# Fitting a helical minibinder to a C-type lectin domain

How does a small protein hold on to a surface made mostly of loops, where a few greasy side chains sit among charges and backbone groups that water already serves well? That was the problem posed by this site on a C-type lectin domain-containing protein from the fish order Cyprinodontiformes. Every structure and outcome here was predicted by computer, and none was measured in an experiment.

The target sequence: MTSSGLLFTLLLCGLWVGANAKCSPRPSAFCETCPAGWTWYGGHCYLFDKNEKDWADAEKYCNSLGGNLASLQSTDEYTFIRDLIAKTSGSNPRTWVGGSDAVKNGAWMWSDGSNFVFNFWAKNEPNNYGGVESCMEINYNGQDYVNDENCSRKNSVICSRDP

The starting binder, 87 residues long: NGLTAEEYAELAKRLKEKAQRGEATDEDEAALFQAQHQLMRLLARANQSGDGPKADEVRRYFKEFRRHSREFREGFKEQRAAEAAAQ

Co-folded model of the target and the binder:
């Protein structure tokens, strides 16, 4: 059943691939899908939750769903995430993403273990490297503003997972 | 005084197998969360040292850790559902 014909005819590649899936046109074609309620983008699945949590509880929540707090790996991904939040919530709530330097001051890391190589910080951020609980949020003041914040603040949550 | 990235991935594998046997606990899930934090430390250290091959190794085990952790949580959810149904 590894034939490309069967993979091409799986309902996930055809009529069901709306926002939740994308098929790759490779020699051995296959489909990537997201669980119900998640939105596919760029090989990942994303879920916004308006129920506010501190950063640690937000990460645990995403873990319980098989993912992590979303990392920001490109401008296009960041824009997609902001658009998803706006579409889902009708506003731009302050939202936790997976960035933290709590494990080592000044060394920003993604909770999903990916490289922290792209700078999304708003001008003059991060402005507080102190303490072990520095955490990254987006939509500060409801705007396109990536900020460091006290990890105990309760924010909305954006999760990412593999399909 | 901590585990290696490989040992954290093995821990997640053992806990996944525990969940598949219906033996997982809340403490096991907490241990996975703590192990994730330790893997972040190992990766930060590897990146800071400039040892590219070491950082790549840690990232590979972090990916294995995430896969096993996801399987653990799926198994634990099934375990809790079965326990509730047997109530």
């Amino acid at each position: 059943m590894t034939s490309s014909g069967l993979l091409f005819t799986l309902l996930l590649c055809g009529l069901w691939v709306g926002a939740n899936a994308k098929c790759s046109p490779r020699p051995s074609a296959f489909c990537e899908t997201c669980p119900a309620g998640w939105t596919w983008y760029g090989g990942h699945c994303y879920l916004f939750d308006k129920n506010e949590k501190d950063w640690a509880d937000a990460e645990k929540y995403c873990n319980s769903l098989g993912g992590n707090l979303a990392s920001l790996q490109s401008t296009d991904e960041y824009t997609f995430i902001r658009d998803l939040i706006a579409k889902t919530s009708g506003s731009n709530p302050r939202t936790w993403v997976g960035g933290s330097d709590a494990v080592k001051n000044g060394a920003w890391m993604w909770s999903d273990g990916s490289n922290f190589v792209f700078n999304f910080w708003a001008k003059n951020e991060p402005n507080n490297y102190g303490g072990v609980e520095s955490c990254m949020e987006i939509n500060y003041n409801g705007q396109d503003y990536v900020n460091d914040e006290n990890c105990s603040r309760k924010n909305s949550v954006i999760c990412s997972r593999d399909p | 005084n901590g585990l290696t990235a490989e040992e954290y991935a093995e821990l997640a594998k053992r806990l996944k197998e525990k969940a598949q046997r219906g033996e997982a606990t809340d403490e096991d899930e907490a241990a996975l969360f703590q192990a994730q934090h330790q893997l972040m430390r190992l990766l930060a250290r590897a990146n800071q040292s400039g040892d590219g091959p070491k950082a790549d190794e840690v990232r590979r085990y972090f990916k294995e850790f995430r896969r096993h952790s996801r399987e653990f949580r799926e198994g634990f959810k099934e375990q809790r559902a079965a326990e509730a149904a047997a109530q």

The binder met the target with its second and third helices. From helix 2, F33 and Q36 reached a target helix around E59, while M40, L43 and A44 gathered on the target's loop residue M109. Helix 3 added F62 and a row of arginines.

## 1. Q36->Y + M40->K

This design ranked far lower than the start. On helix 2, Q36 had hydrogen-bonded to target E59 and N68, and M40 had rested against target M109 and S111. The variant could not be placed reliably. A bulky ring in a polar spot and a charge beside methionine were both plausible liabilities, but their effects could not be separated.

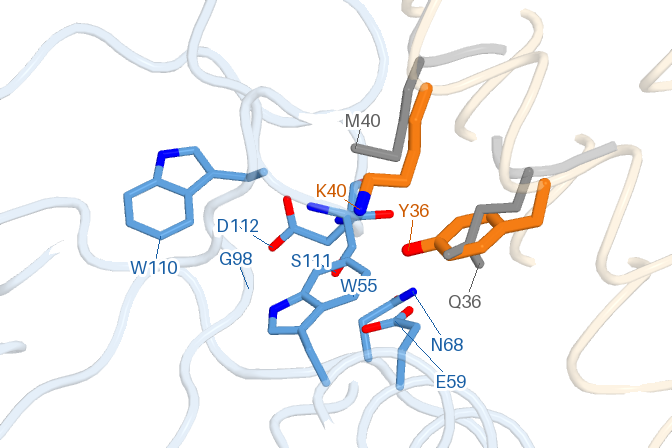
Q36->Y + M40->K laid onto the earlier pose, with old side chains gray, new ones orange, and target residues, including E59, N68 and S111, blue. In every panel, a dashed line is a polar contact in that particular model; only those that persist from model to model count as bonds in the text.

## 2. F62->L

The predicted effect was strongly negative. The ring of F62, on helix 3, had lain over target D112 and G113, and with leucine no dependable binding mode emerged. Glycine leaves the backbone exposed, and a flat ring probably covered it better than a smaller, branched side chain could.

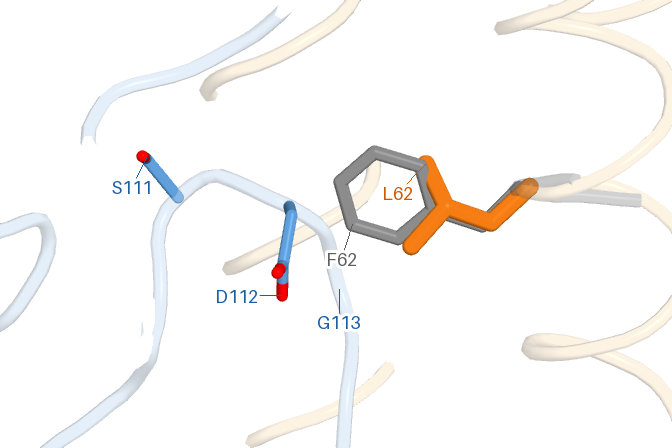
F62->L laid onto the earlier pose, beside target S111, D112 and G113.

## 3. F62->L + E64->Q

Predicted affinity was again far lower than at the start, and the binder's placement was uncertain. E64, also on helix 3, had made no lasting contact with the target. Neutralizing it evidently did not make up for the missing ring.

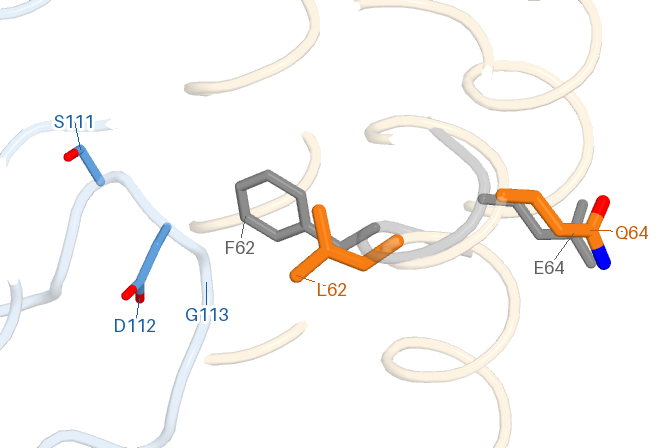
F62->L + E64->Q, with target S111, D112 and G113.

## 4. H37->M + R73->Q

This pair ranked far higher and was carried forward as the best design so far. On helix 2, H37 had only grazed target W55 and V103, whereas methionine settled against V103. On helix 3, glutamine kept the contact of R73 with target N63 and added S64.

A flexible, nonpolar chain suits a valine, and a neutral amide suits small polar neighbors. Either mutation, or both, could have supplied the gain.

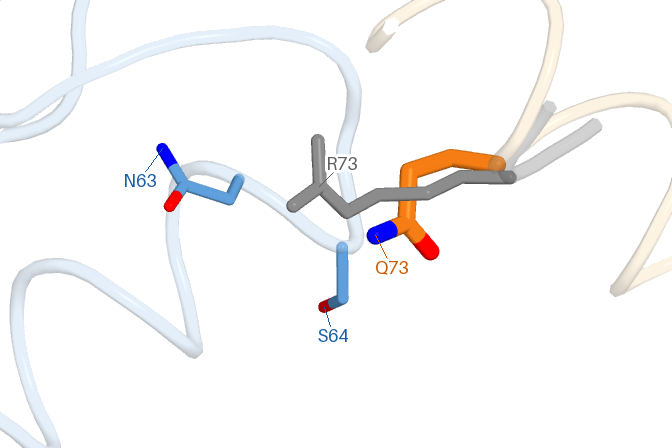
R73->Q, beside target N63 and S64.

## 5. M37->F

Phenylalanine was predicted to destabilize the complex severely. Its ring leaned on target W55 instead of V103. Binder M40 picked up a contact with V103, but binder Q36 lost a hydrogen bond that, in the best design so far, ran to the backbone of target S111. The rigid ring may have nudged the helix out of position.

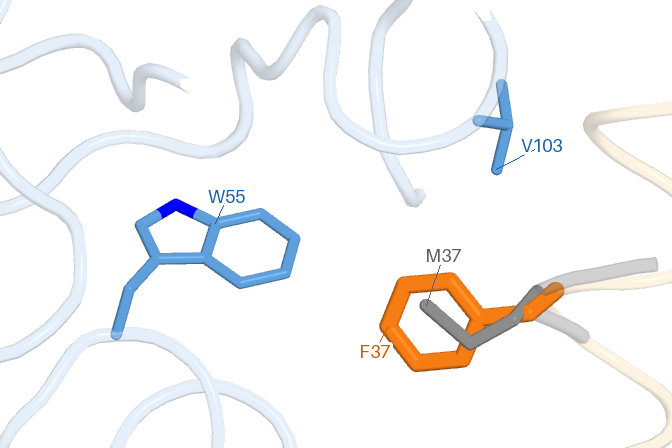
M37->F, with target W55 and V103.

## 6. F33->W + A44->I

These helix 2 mutations together ranked lower. Tryptophan touched target A56, E59 and K60, just as phenylalanine had, while isoleucine kept target M109 and traded K104 for V103. Binder Q36 again lost its bond to the target backbone, suggesting that the added bulk disturbed the fit.

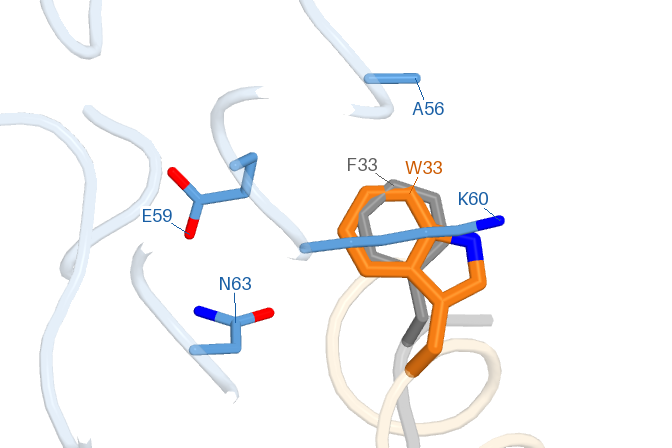
F33->W, with target A56, E59, K60 and N63.

## 7. M37->T

With threonine, predicted affinity was much lower. Position 37 lost its hold on target V103, probably because the short, polar side chain could not reach it. The contacts shifted elsewhere too: binder F33 left target A56, Q36 exchanged the backbone of target S111 for N68, and R70 swapped a backbone bond with target D162 for a salt bridge.

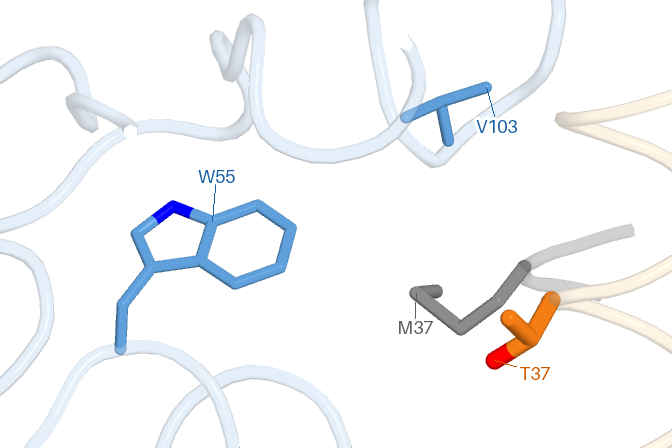
M37->T, near target W55 and V103.

## 8. R59->L

This mutation had a large negative predicted effect. From helix 3, R59 had both lain against target N115 and hydrogen-bonded to it. A leucine side chain is shorter and cannot donate that bond, which may explain the result, although the variant gave no trustworthy structure to inspect.

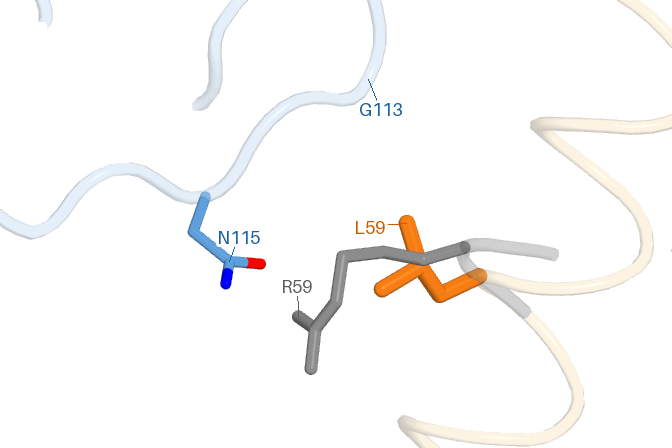
R59->L, with target G113 and N115.

## 9. R70->Q

The ranking was essentially unchanged, and the mutation was not kept. On helix 3, R70 had bonded to the backbone of target D162 and P163, while sitting near the like charge of R161. Glutamine stayed against target G66 but gave up those bonds, and binder E74 formed a salt bridge with R161. Friendlier electrostatics may have offset the loss.

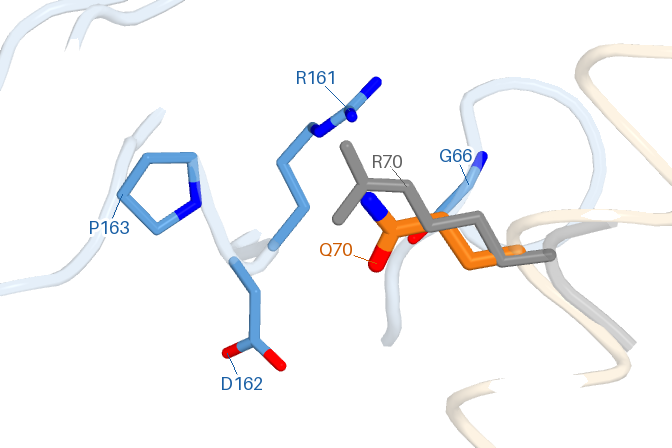
R70->Q, among target G66, R161, D162 and P163.

## 10. F33->M + F62->Q

This design fell far below the best design so far in rank. It removed the ring lying on the target helix and the ring covering target D112 and G113, and no convincing complex was predicted. Given design 2, the change at 62 might have been enough, so the cost of methionine at 33 remained unknown.

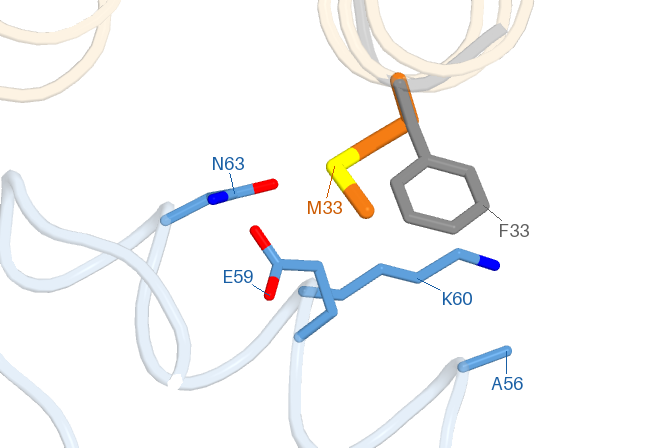
F33->M laid onto the earlier pose, near target A56, E59, K60 and N63.

## 11. R45->D

Aspartate was predicted to stabilize the complex, and this became the best design so far. R45, on helix 2, had lacked a steady partner, but D45 formed a salt bridge with target K104. Reversing the charge likely turned an unwelcome neighbor of that lysine into an attractive one. Nearby, binder M40 gained contact with target V103, and binder Q48 stopped packing against K104 while keeping its hydrogen bond.

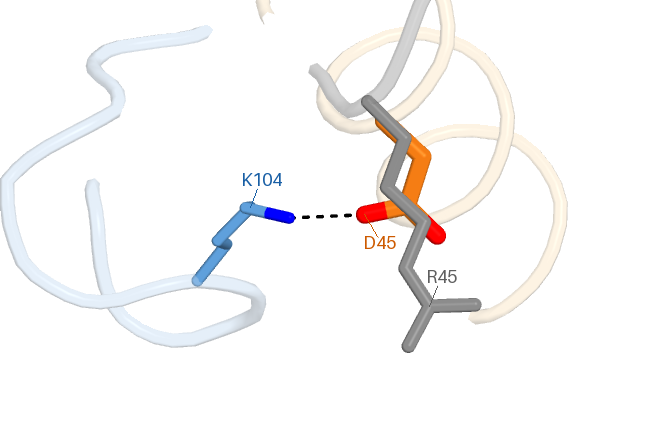
R45->D, beside target K104.

## 12. M37->Y

Against the design now carrying D45, tyrosine ranked lower. It still touched target V103, but binder F33 slid from target A56 and E59 toward N63, and binder Q36 traded the backbone of target S111 for N68. Reaching the valine was apparently not enough if the neighbors had to move.

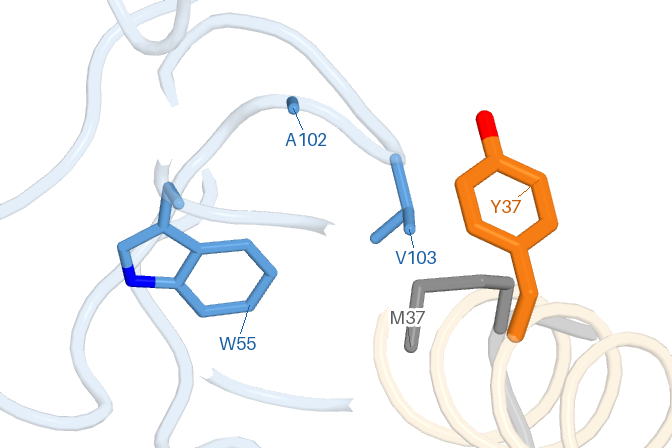
M37->Y, with target W55, A102 and V103.

## 13. M40->W + Q48->I

The predicted effect of this helix 2 pair was negative. Tryptophan kept methionine's partners, added target W55 and E59, and bonded to the backbone of S111. Isoleucine lay against target K104 and A107 but could not keep glutamine's hydrogen bond to the lysine.

Why did a broader footprint not help? Binder Q36 lost its own bond to S111, and binder M37 lost target V103, so the new contacts may simply have displaced better ones.

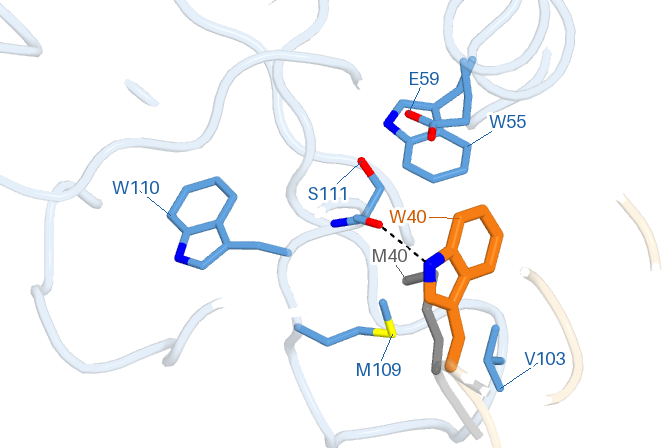
M40->W, surrounded by target W55, E59, V103, M109 and S111.

## 14. R66->T

Predicted affinity stayed about level, and arginine was retained. On helix 3, R66 had hydrogen-bonded to target N68 and rested on D112, while threonine only brushed N68. Binder Q36 and Q48 gained some packing as M37 lost its own. The contacts did not clearly explain why so little changed.

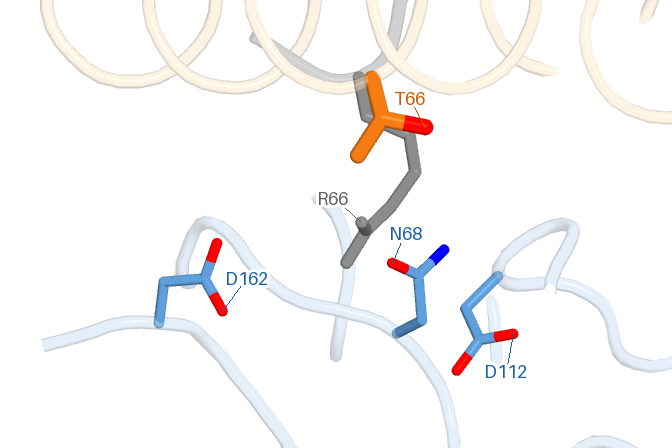
R66->T, with target N68, D112 and D162.

## 15. A30->E

The predicted effect was neutral, so alanine stayed. A30, on helix 2, had no regular target partner, and glutamate reached out to form a salt bridge with target K60. At the edge of an interface, such a pair may only just repay the cost of shedding water.

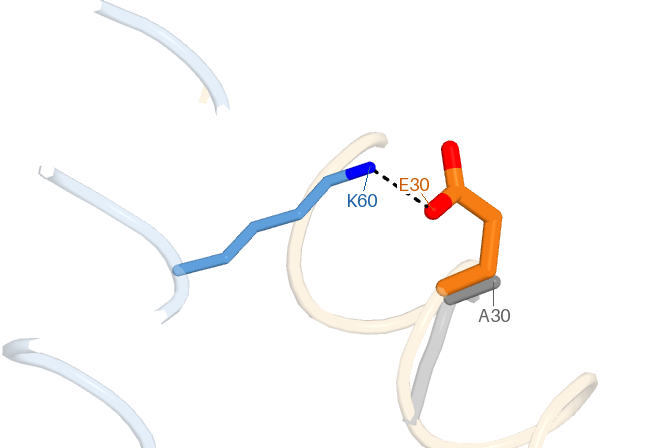
A30->E, beside target K60.

## 16. Q36->K + A44->L

Together, these mutations were predicted to destabilize the complex greatly. Lysine formed a salt bridge with target E59 but lacked glutamine's bond to the S111 backbone. Leucine added target A107 to alanine's contacts with K104 and M109. Meanwhile, binder M37 came away from target V103, and the bridge from binder D45 to K104 broke. Crowding was a plausible cause, though neither mutation could be singled out.

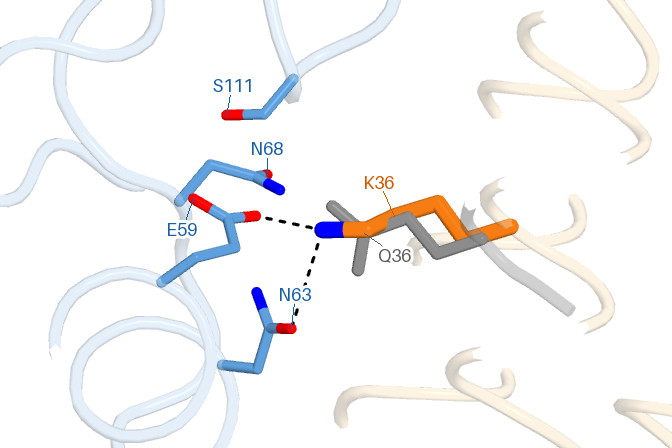
Q36->K, with target E59, N63, N68 and S111.

## What this target wanted from a binder

The overall best was design 11, which carried H37->M + R45->D + R73->Q. It ranked far higher than the start, and its interface was predicted with confidence.

Its sequence: NGLTAEEYAELAKRLKEKAQRGEATDEDEAALFQAQMQLMRLLADANQSGDGPKADEVRRYFKEFRRHSREFQEGFKEQRAAEAAAQ

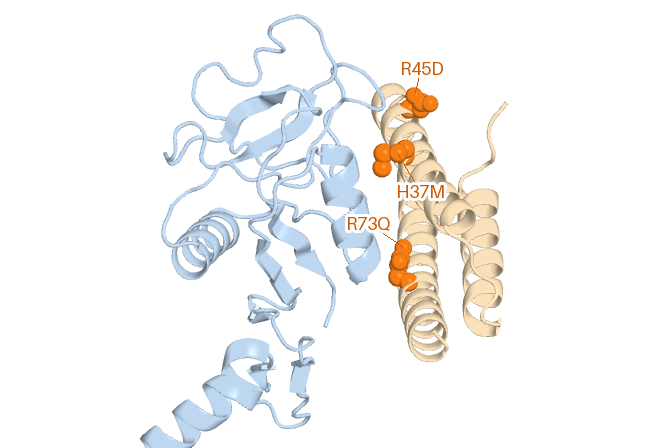
The whole final complex, with the target pale blue, the binder pale orange, and the side chains that differ from the start as orange spheres.

On binder helix 2, the predictions favored a nonpolar center of modest bulk, with M37, M40, L43 and A44 covering the target patch around V103 and M109. At 37, flexible methionine outranked both aromatic replacements and the shorter threonine. An acid was favored at 45, opposite target K104. The best design also kept F33 on the target helix, Q48 bonded to K104, and Q36 linking target E59 to the S111 backbone, although these positions were never varied alone.

On helix 3, the predictions favored a flat ring at 62 over target D112 and G113, and a long hydrogen-bond donor at 59 for target N115. Glutamine at 73 belonged to a favorable pair, while positions 66 and 70 each tolerated a smaller, neutral polar residue.

They disfavored leucine at 59 or 62, and the paired mutations that put more bulk or a positive charge at 36, 40 or 44. An added contact did not by itself raise predicted affinity, and several lower-ranking designs gained one while loosening their neighbors' hold.